# Designing a minibinder for arsenate reductase ArsC

Our target is the bacterial arsenate reductase ArsC: MLVICTHNAARSQMAEALLRWMAGETFEVYSAGTEPKAVHPLTIRVLEEMGIPTEGLRSKGVDEFLGQSFDFVITVCDQAKERCPVFPGGEQIHWSFPDPSAVQGSEEEQLEFFRRVRDMIAQRLRLWLSVTLREQRRGSVP

We start from this minibinder: SSKREMRRMMRAMQRMYRIVKRLLRRVKRLARQGRLSRRVKRRFYRILRKLLEQEGVDIPRTYRLIEEIIEILDNA

Here is the predicted structure of the unmutated complex.
């Protein structure tokens, strides 16, 4: 699975870490950005608050994955949907999650929005995994 | 302005997640009781997946998909 946003700093990193935690035995999970920057410090903090491993998270360009096929390619912001290269062989999904880094305010207020976006992503992924694996249950589960 | 829009989006997403959770529990219960054919079960999960794969929360589409599920449940 490949999760793509613009900077690979918050939402796609949260999704990678959460997906790997929930379903890493079923899926190989990666994330990338169309314009990669550093992983946001609050991204790391809110994942660690849940006890989710953050070792090895880094911002990566989509160019690192060109020519590879993925069962699922998930874009998590509208800009990434427009700029995402074509990856062969898989399903394309777009989820418009709020950008937690766009919140102006105190550090505490920004952290609260990072927590809320983390929780929205986690709930979506948990439900989607439960439904998707049951839909595919007919003959095999990889 | 972005805060207000974000909170609105989050509330809409939370409402959809609660609906999907309720429907998923019901489908799982009926399946465990042997009250769903394999074909009907696959159709339920496909519709639930459509709900979860929306970009945002399209309220009219969400209601149409929920109505499809309810119709299938009434005939199951």
């Amino acid at each position: 699975m490949l999760v793509i946003c613009t900077h690979n700093a918050a939402r796609s990193q949260m999704a990678e870490a959460l997906l790997r935690w929930m379903a890493g035995e079923t899926f190989e999970v990666y994330s990338a950005g169309t314009e990669p920057k550093a992983v946001h410090p609050l991204t790391i903090r809110v994942l660690e608050e849940m006890g989710i491993p953050t070792e090895g998270l880094r911002s990566k360009g989509v160019d690192e994955f060109l020519g590879q096929s993925f069962d699922f390619v998930i874009t998590v912001c509208d800009q990434a949907k427009e700029r995402c290269p074509v990856f062969p062989g898989g399903e394309q999904i777009h989820w418009s999650f709020p950008d937690p880094s766009a919140v102006q305010g105190s550090e505490e207020e920004q952290l609260e929005f990072f927590r809320r976006v983390r929780d929205m992503i986690a709930q979506r992924l948990r439900l989607w995994l439960s439904v998707t694996l049951r839909e595919q249950r007919r003959g095999s589960v990889p | 302005s972005s805060k207000r829009e974000m909170r609105r989006m989050m509330r809409a997403m939370q409402r959809m997640y609660r609906i999907v959770k309720r429907l998923l529990r019901r489908v799982k219960r009926l399946a465990r009781q042997g009250r769903l054919s394999r074909r009907v079960k696959r159709r339920f999960y496909r519709i639930l997946r459509k709900l979860l794969e929306q970009e945002g929360v399209d309220i009219p589409r969400t209601y149409r998909l929920i109505e499809e599920i309810i119709e299938i449940l009434d005939n199951a």

Every structure and every change in binding here is a model's prediction, not a measurement.

## 1. E53->Y

We begin with E53->Y in the binder's second helix, and predicted binding is weaker. The glutamate lies against target I93 and W128, hydrogen-bonding to W128 but sitting near the like charge of E91. Tyrosine keeps those contacts and hydrogen-bonds to E91, which sounds attractive. But binder Q14 and Y17 lose contacts with target M120, so the cost may be paid elsewhere.

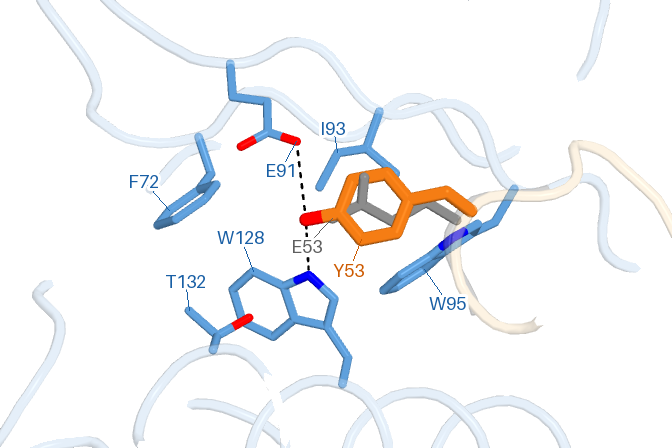
E53->Y near target E91, I93 and W128, with the old side chain gray, the new one orange and the target's residues blue. In every panel, a dashed line is a polar contact in that particular model; some don't hold up in repeat predictions, and the text doesn't count them.

## 2. M9->Q

With M9->Q, in the first helix, predicted binding is stronger. Both side chains rest on target P98, so the contacts offer no explanation. Perhaps a polar tip suits a partly exposed spot. This variant becomes the parent.

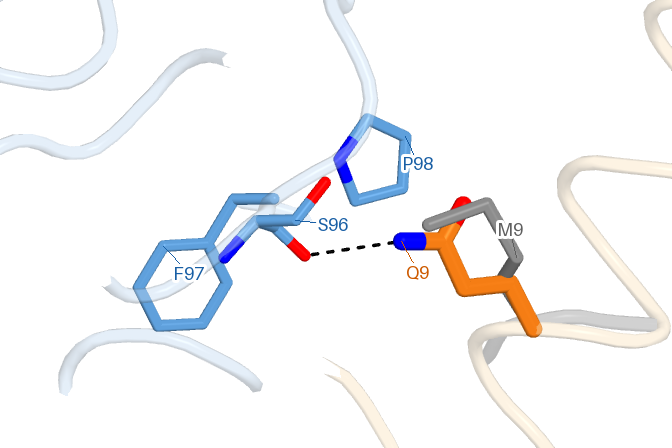
M9->Q beside target S96, F97 and P98.

## 3. L48->Q

L48->Q, in the second helix, makes predicted binding much weaker. Leucine sits against target V131, whereas the glutamine variant cannot be placed reliably at all. We can only infer that this nonpolar spot tolerates an amide poorly.

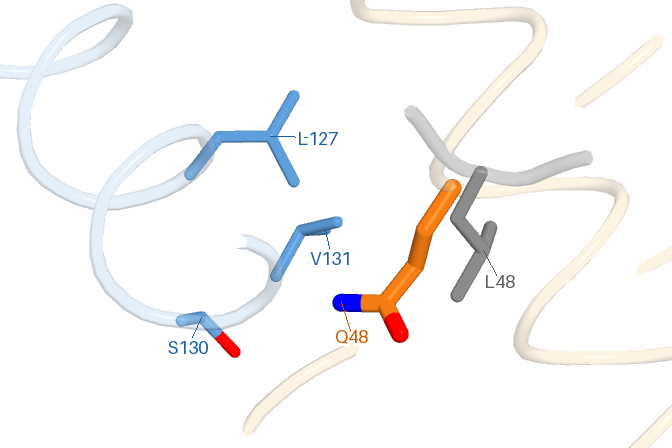
L48->Q with target L127, S130 and V131.

## 4. E55->D

Shorten a binder loop residue with E55->D, and predicted binding weakens. Glutamate forms a salt bridge with target K81 and touches H94. Aspartate keeps H94 but loses the bridge, and its charge lies near target D78. Reach seems to matter as well as charge.

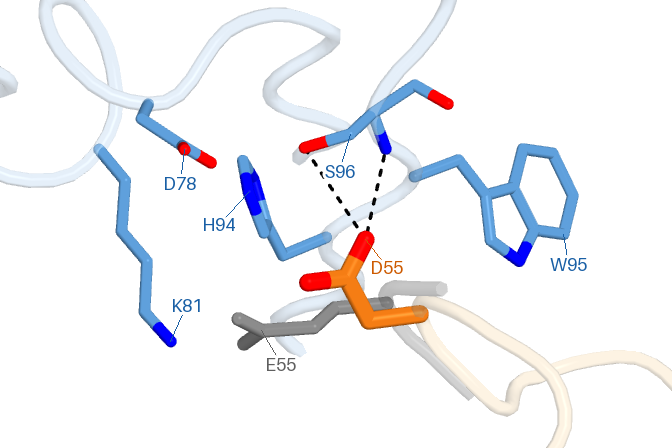
E55->D among target D78, K81, H94 and S96.

## 5. K21->D

Reversing a charge in the first helix, K21->D, gives weaker predicted binding. Lysine leans on target L127, while aspartate pairs with target R126 instead. Meanwhile binder M13 leaves target F97, and binder Y17 loses its hydrogen bond to the target's M120 backbone. The new salt bridge apparently cannot make up for that.

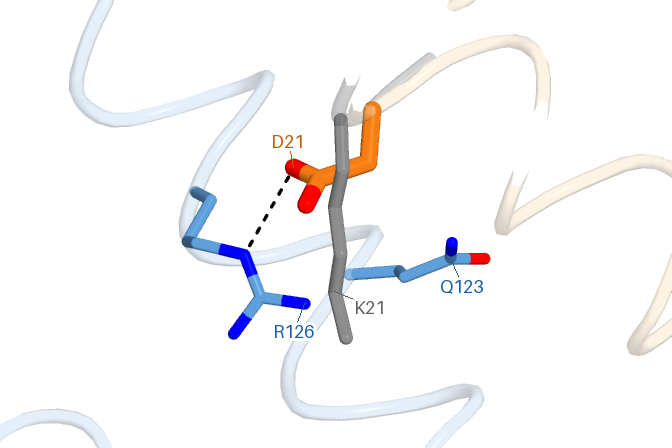
K21->D near target Q123 and R126, with the old binder laid onto the new pose.

## 6. V20->E

Next door, V20->E weakens predicted binding sharply. Valine contacts target L127, and with glutamate no trustworthy arrangement emerges. Pressing a charge against a leucine is a likely problem.

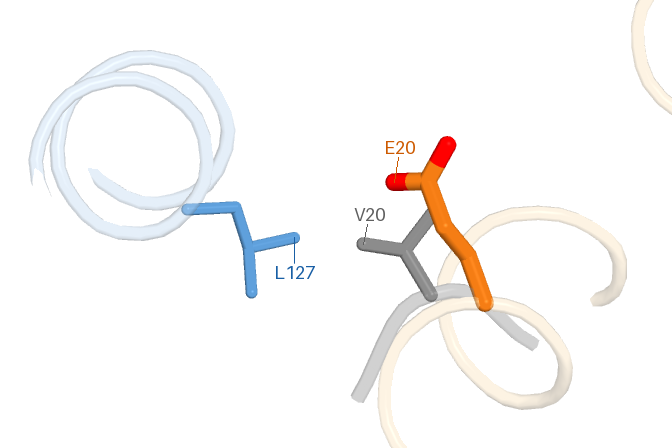
V20->E by target L127, with the variant laid onto the parent's pose.

## 7. M6->I

Predicted binding is far weaker with M6->I, early in the first helix. Methionine spans target P98, V103 and F113. The shorter, branched isoleucine misses V103, and binder K3 and M10 lose contacts too. Being hydrophobic is probably not enough here without the length and flexibility.

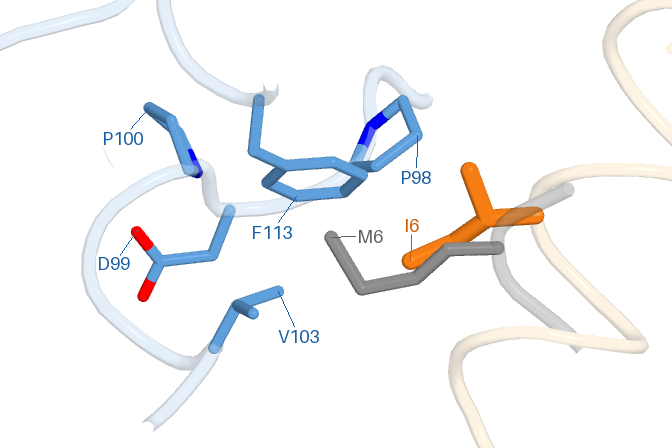
M6->I with target P98, V103 and F113.

## 8. L48->E

Back in the second helix, L48->E leaves predicted binding much weaker. Glutamate retains leucine's contact with target V131, adds L127 and forms a salt bridge with R134. But the binder shifts, pulling its M6 off target P98 and its M13 off target F97. Together with the glutamine variant, this suggests that the position needs a nonpolar side chain.

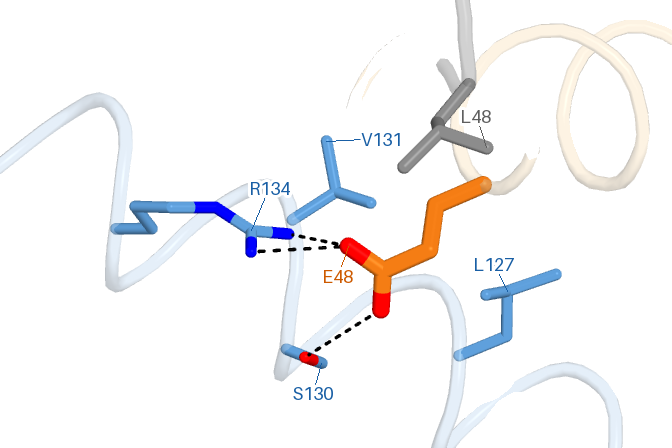
L48->E among target L127, V131 and R134.

## 9. M13->V

The first-helix substitution M13->V yields weaker predicted binding. Methionine touches both target F97 and M120, but valine reaches only M120. Binder Y17 also lets go of that target methionine. Binder R7 gains salt bridges with target E109 and E112, yet these seem a poor trade for the packing.

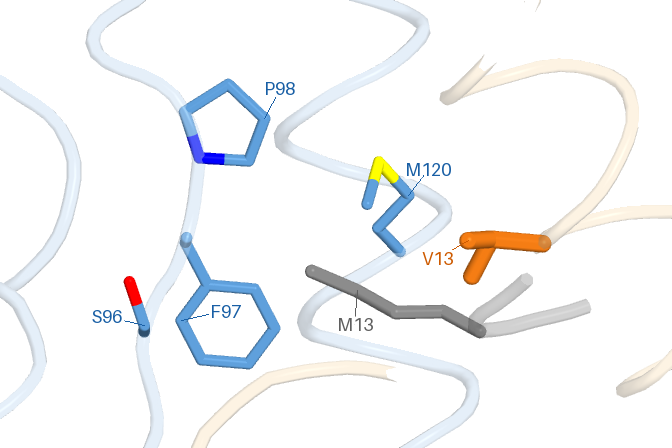
M13->V near target F97, P98 and M120.

## 10. E53->Q

What if we simply remove a charge, with E53->Q? Predicted binding is weaker. Glutamine replaces the repulsion from target E91 with a hydrogen bond, and keeps the I93 contact and the bond to W128. It no longer lies snugly against W128, but tyrosine did and also fell short, so that cannot be the whole story.

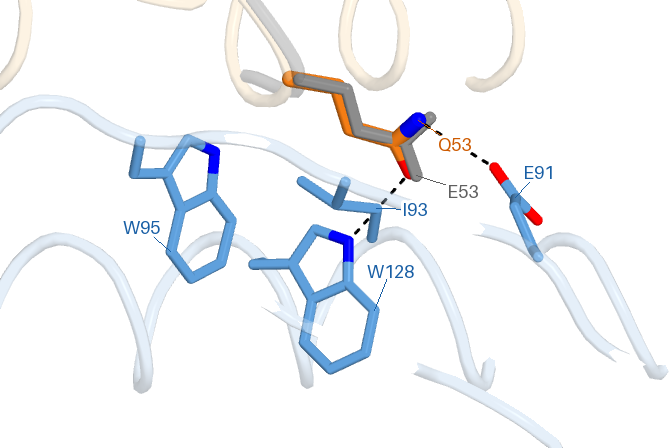
E53->Q beside target E91, I93 and W128.

## 11. Q14->L

Q14->L, in the first helix, also comes out weaker in predicted binding. Leucine keeps glutamine's contact with target M120 and adds D119, an awkward partner for a greasy side chain. Further along, binder Y17 loses its bond to the target's M120 backbone, and binder K21 and L24 lose packing. A polar residue may sit more comfortably here.

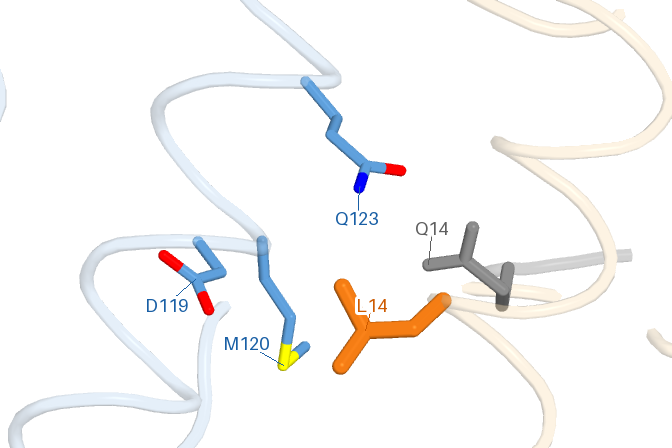
Q14->L with target D119, M120 and Q123.

## 12. M10->F

One helical turn earlier, M10->F strengthens predicted binding. Methionine touches target P98, F113 and R116. Phenylalanine keeps them all and extends to V117 and M120, so the ring plausibly fills this largely hydrophobic patch more fully. The gain comes despite a lost backbone hydrogen bond between binder E55 and target S96. We carry F10 forward alongside Q9 in the new parent.

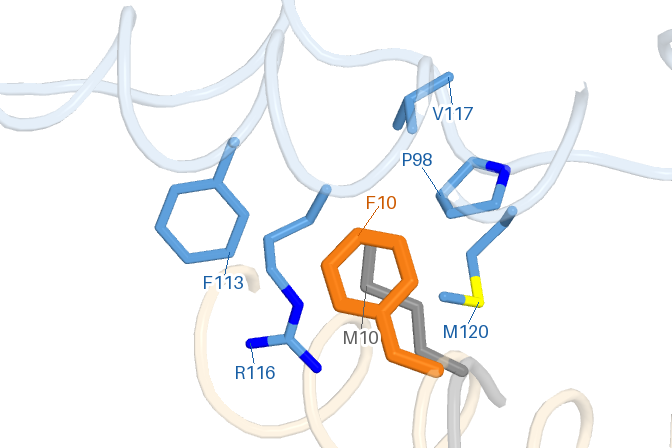
M10->F among target P98, F113, R116, V117 and M120.

## 13. R7->K

With R7->K in the first helix, predicted binding is essentially unchanged. In this parent, arginine rests on target F113 and pairs with E112. Lysine keeps only F113, suggesting that the salt bridge contributes little. The parent keeps its arginine.

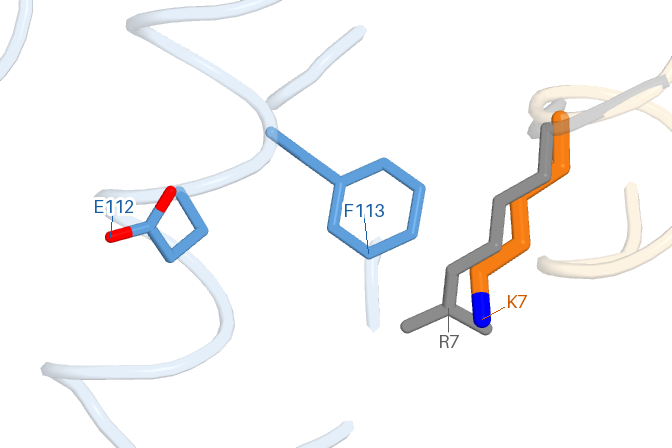
R7->K next to target E112 and F113.

## 14. Y45->I

Over in the second helix, Y45->I brings weaker predicted binding. Isoleucine touches target V131, R134 and E135, just as tyrosine does. Yet the binder shifts, and its distant K3 loses hold of target V103, Q104 and E109. The broad ring may help set the angle of the whole binder.

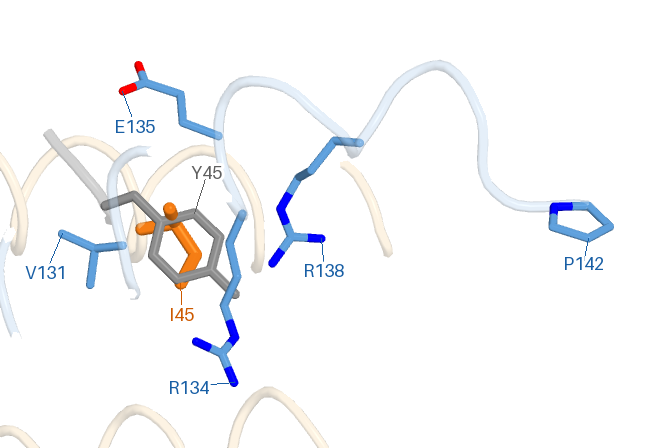
Y45->I with target V131, R134 and E135.

## 15. V20->A

Trimming a first-helix side chain with V20->A makes predicted binding far weaker. Alanine still touches target L127, but binder Y17 loses its hydrogen bond to target R124, and binder L24 leaves target V131. Recalling the glutamate variant, we infer that this position needs both nonpolar character and enough bulk.

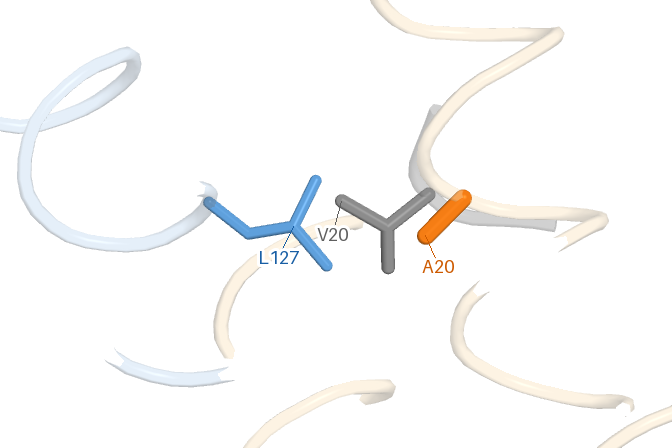
V20->A beside target L127.

## 16. E53->R

For E53->R, predicted binding is much weaker. Arginine turns the repulsion from target E91 into a salt bridge, but gives up glutamate's contact with target I93. Binder M13, Y17 and K21 lose contacts as well. Tyrosine, glutamine and arginine all engage E91 and all do worse, so courting that residue from here seems not to pay.

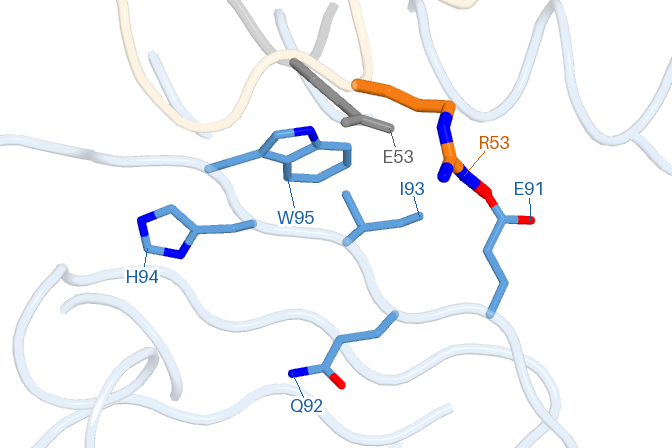
E53->R near target E91, I93 and H94.

## 17. I69->L

In the third helix, I69->L gives stronger predicted binding. Neither side chain makes lasting contact with the target, so the effect is presumably indirect, perhaps through the binder's own helix packing. Binder K21 trades target L127 for a hydrogen bond to Q123, and binder L52 regains target V131 while binder L24 loses it. These exchanges do not clearly explain the gain. We keep the substitution.

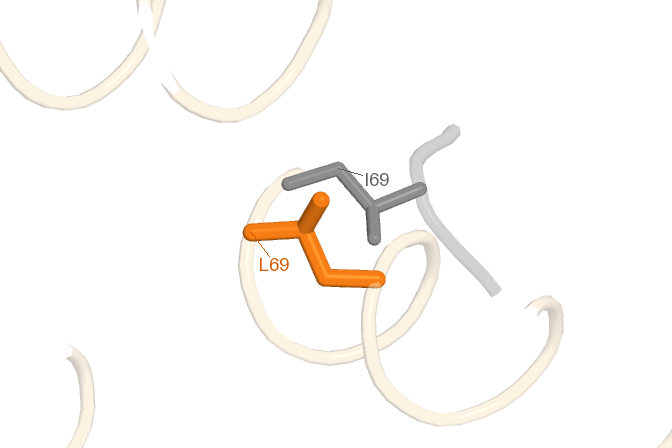
I69->L, with no target residue close enough to be drawn.

## What the target asks of a binder

The best design carries M9->Q/M10->F/I69->L, and its predicted binding is much stronger than that of the starting design, with a confidently modelled interface.

Here is its sequence: SSKREMRRQFRAMQRMYRIVKRLLRRVKRLARQGRLSRRVKRRFYRILRKLLEQEGVDIPRTYRLIEELIEILDNA

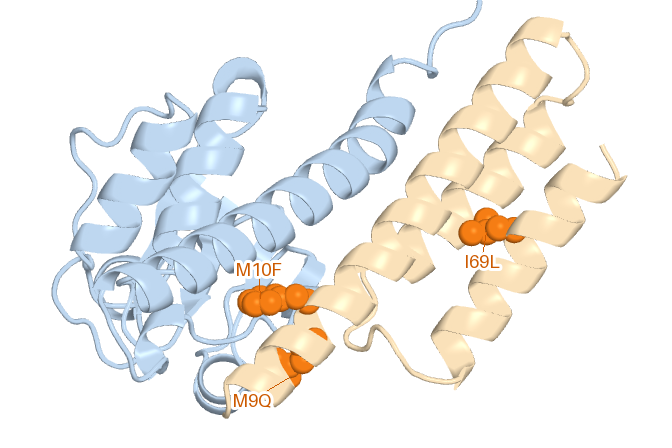
The final complex, with the target pale blue, the binder pale orange and the side chains that differ from the start as orange spheres.

The predictions favor well-fitted nonpolar packing. Against the target's F97, P98, V103, F113 and M120, that means long, flexible methionines at binder positions 6 and 13 and an aromatic ring at 10. Against target L127 and V131, they favor valine at binder position 20, leucine at 48 and tyrosine at 45. Binder Y17 and L52 also pack and hydrogen-bond in this region, though neither was varied.

Around that core, the predictions prefer glutamine at binder positions 9 and 14, lysine at 21, glutamate at 53 despite the nearby target E91, and a glutamate at 55 long enough to reach target K81. Position 7 takes arginine or lysine, and leucine is favored at 69, away from the interface.

They argue against shortening the core side chains, putting polar groups at binder positions 20 or 48, and gaining a salt bridge at the expense of packing.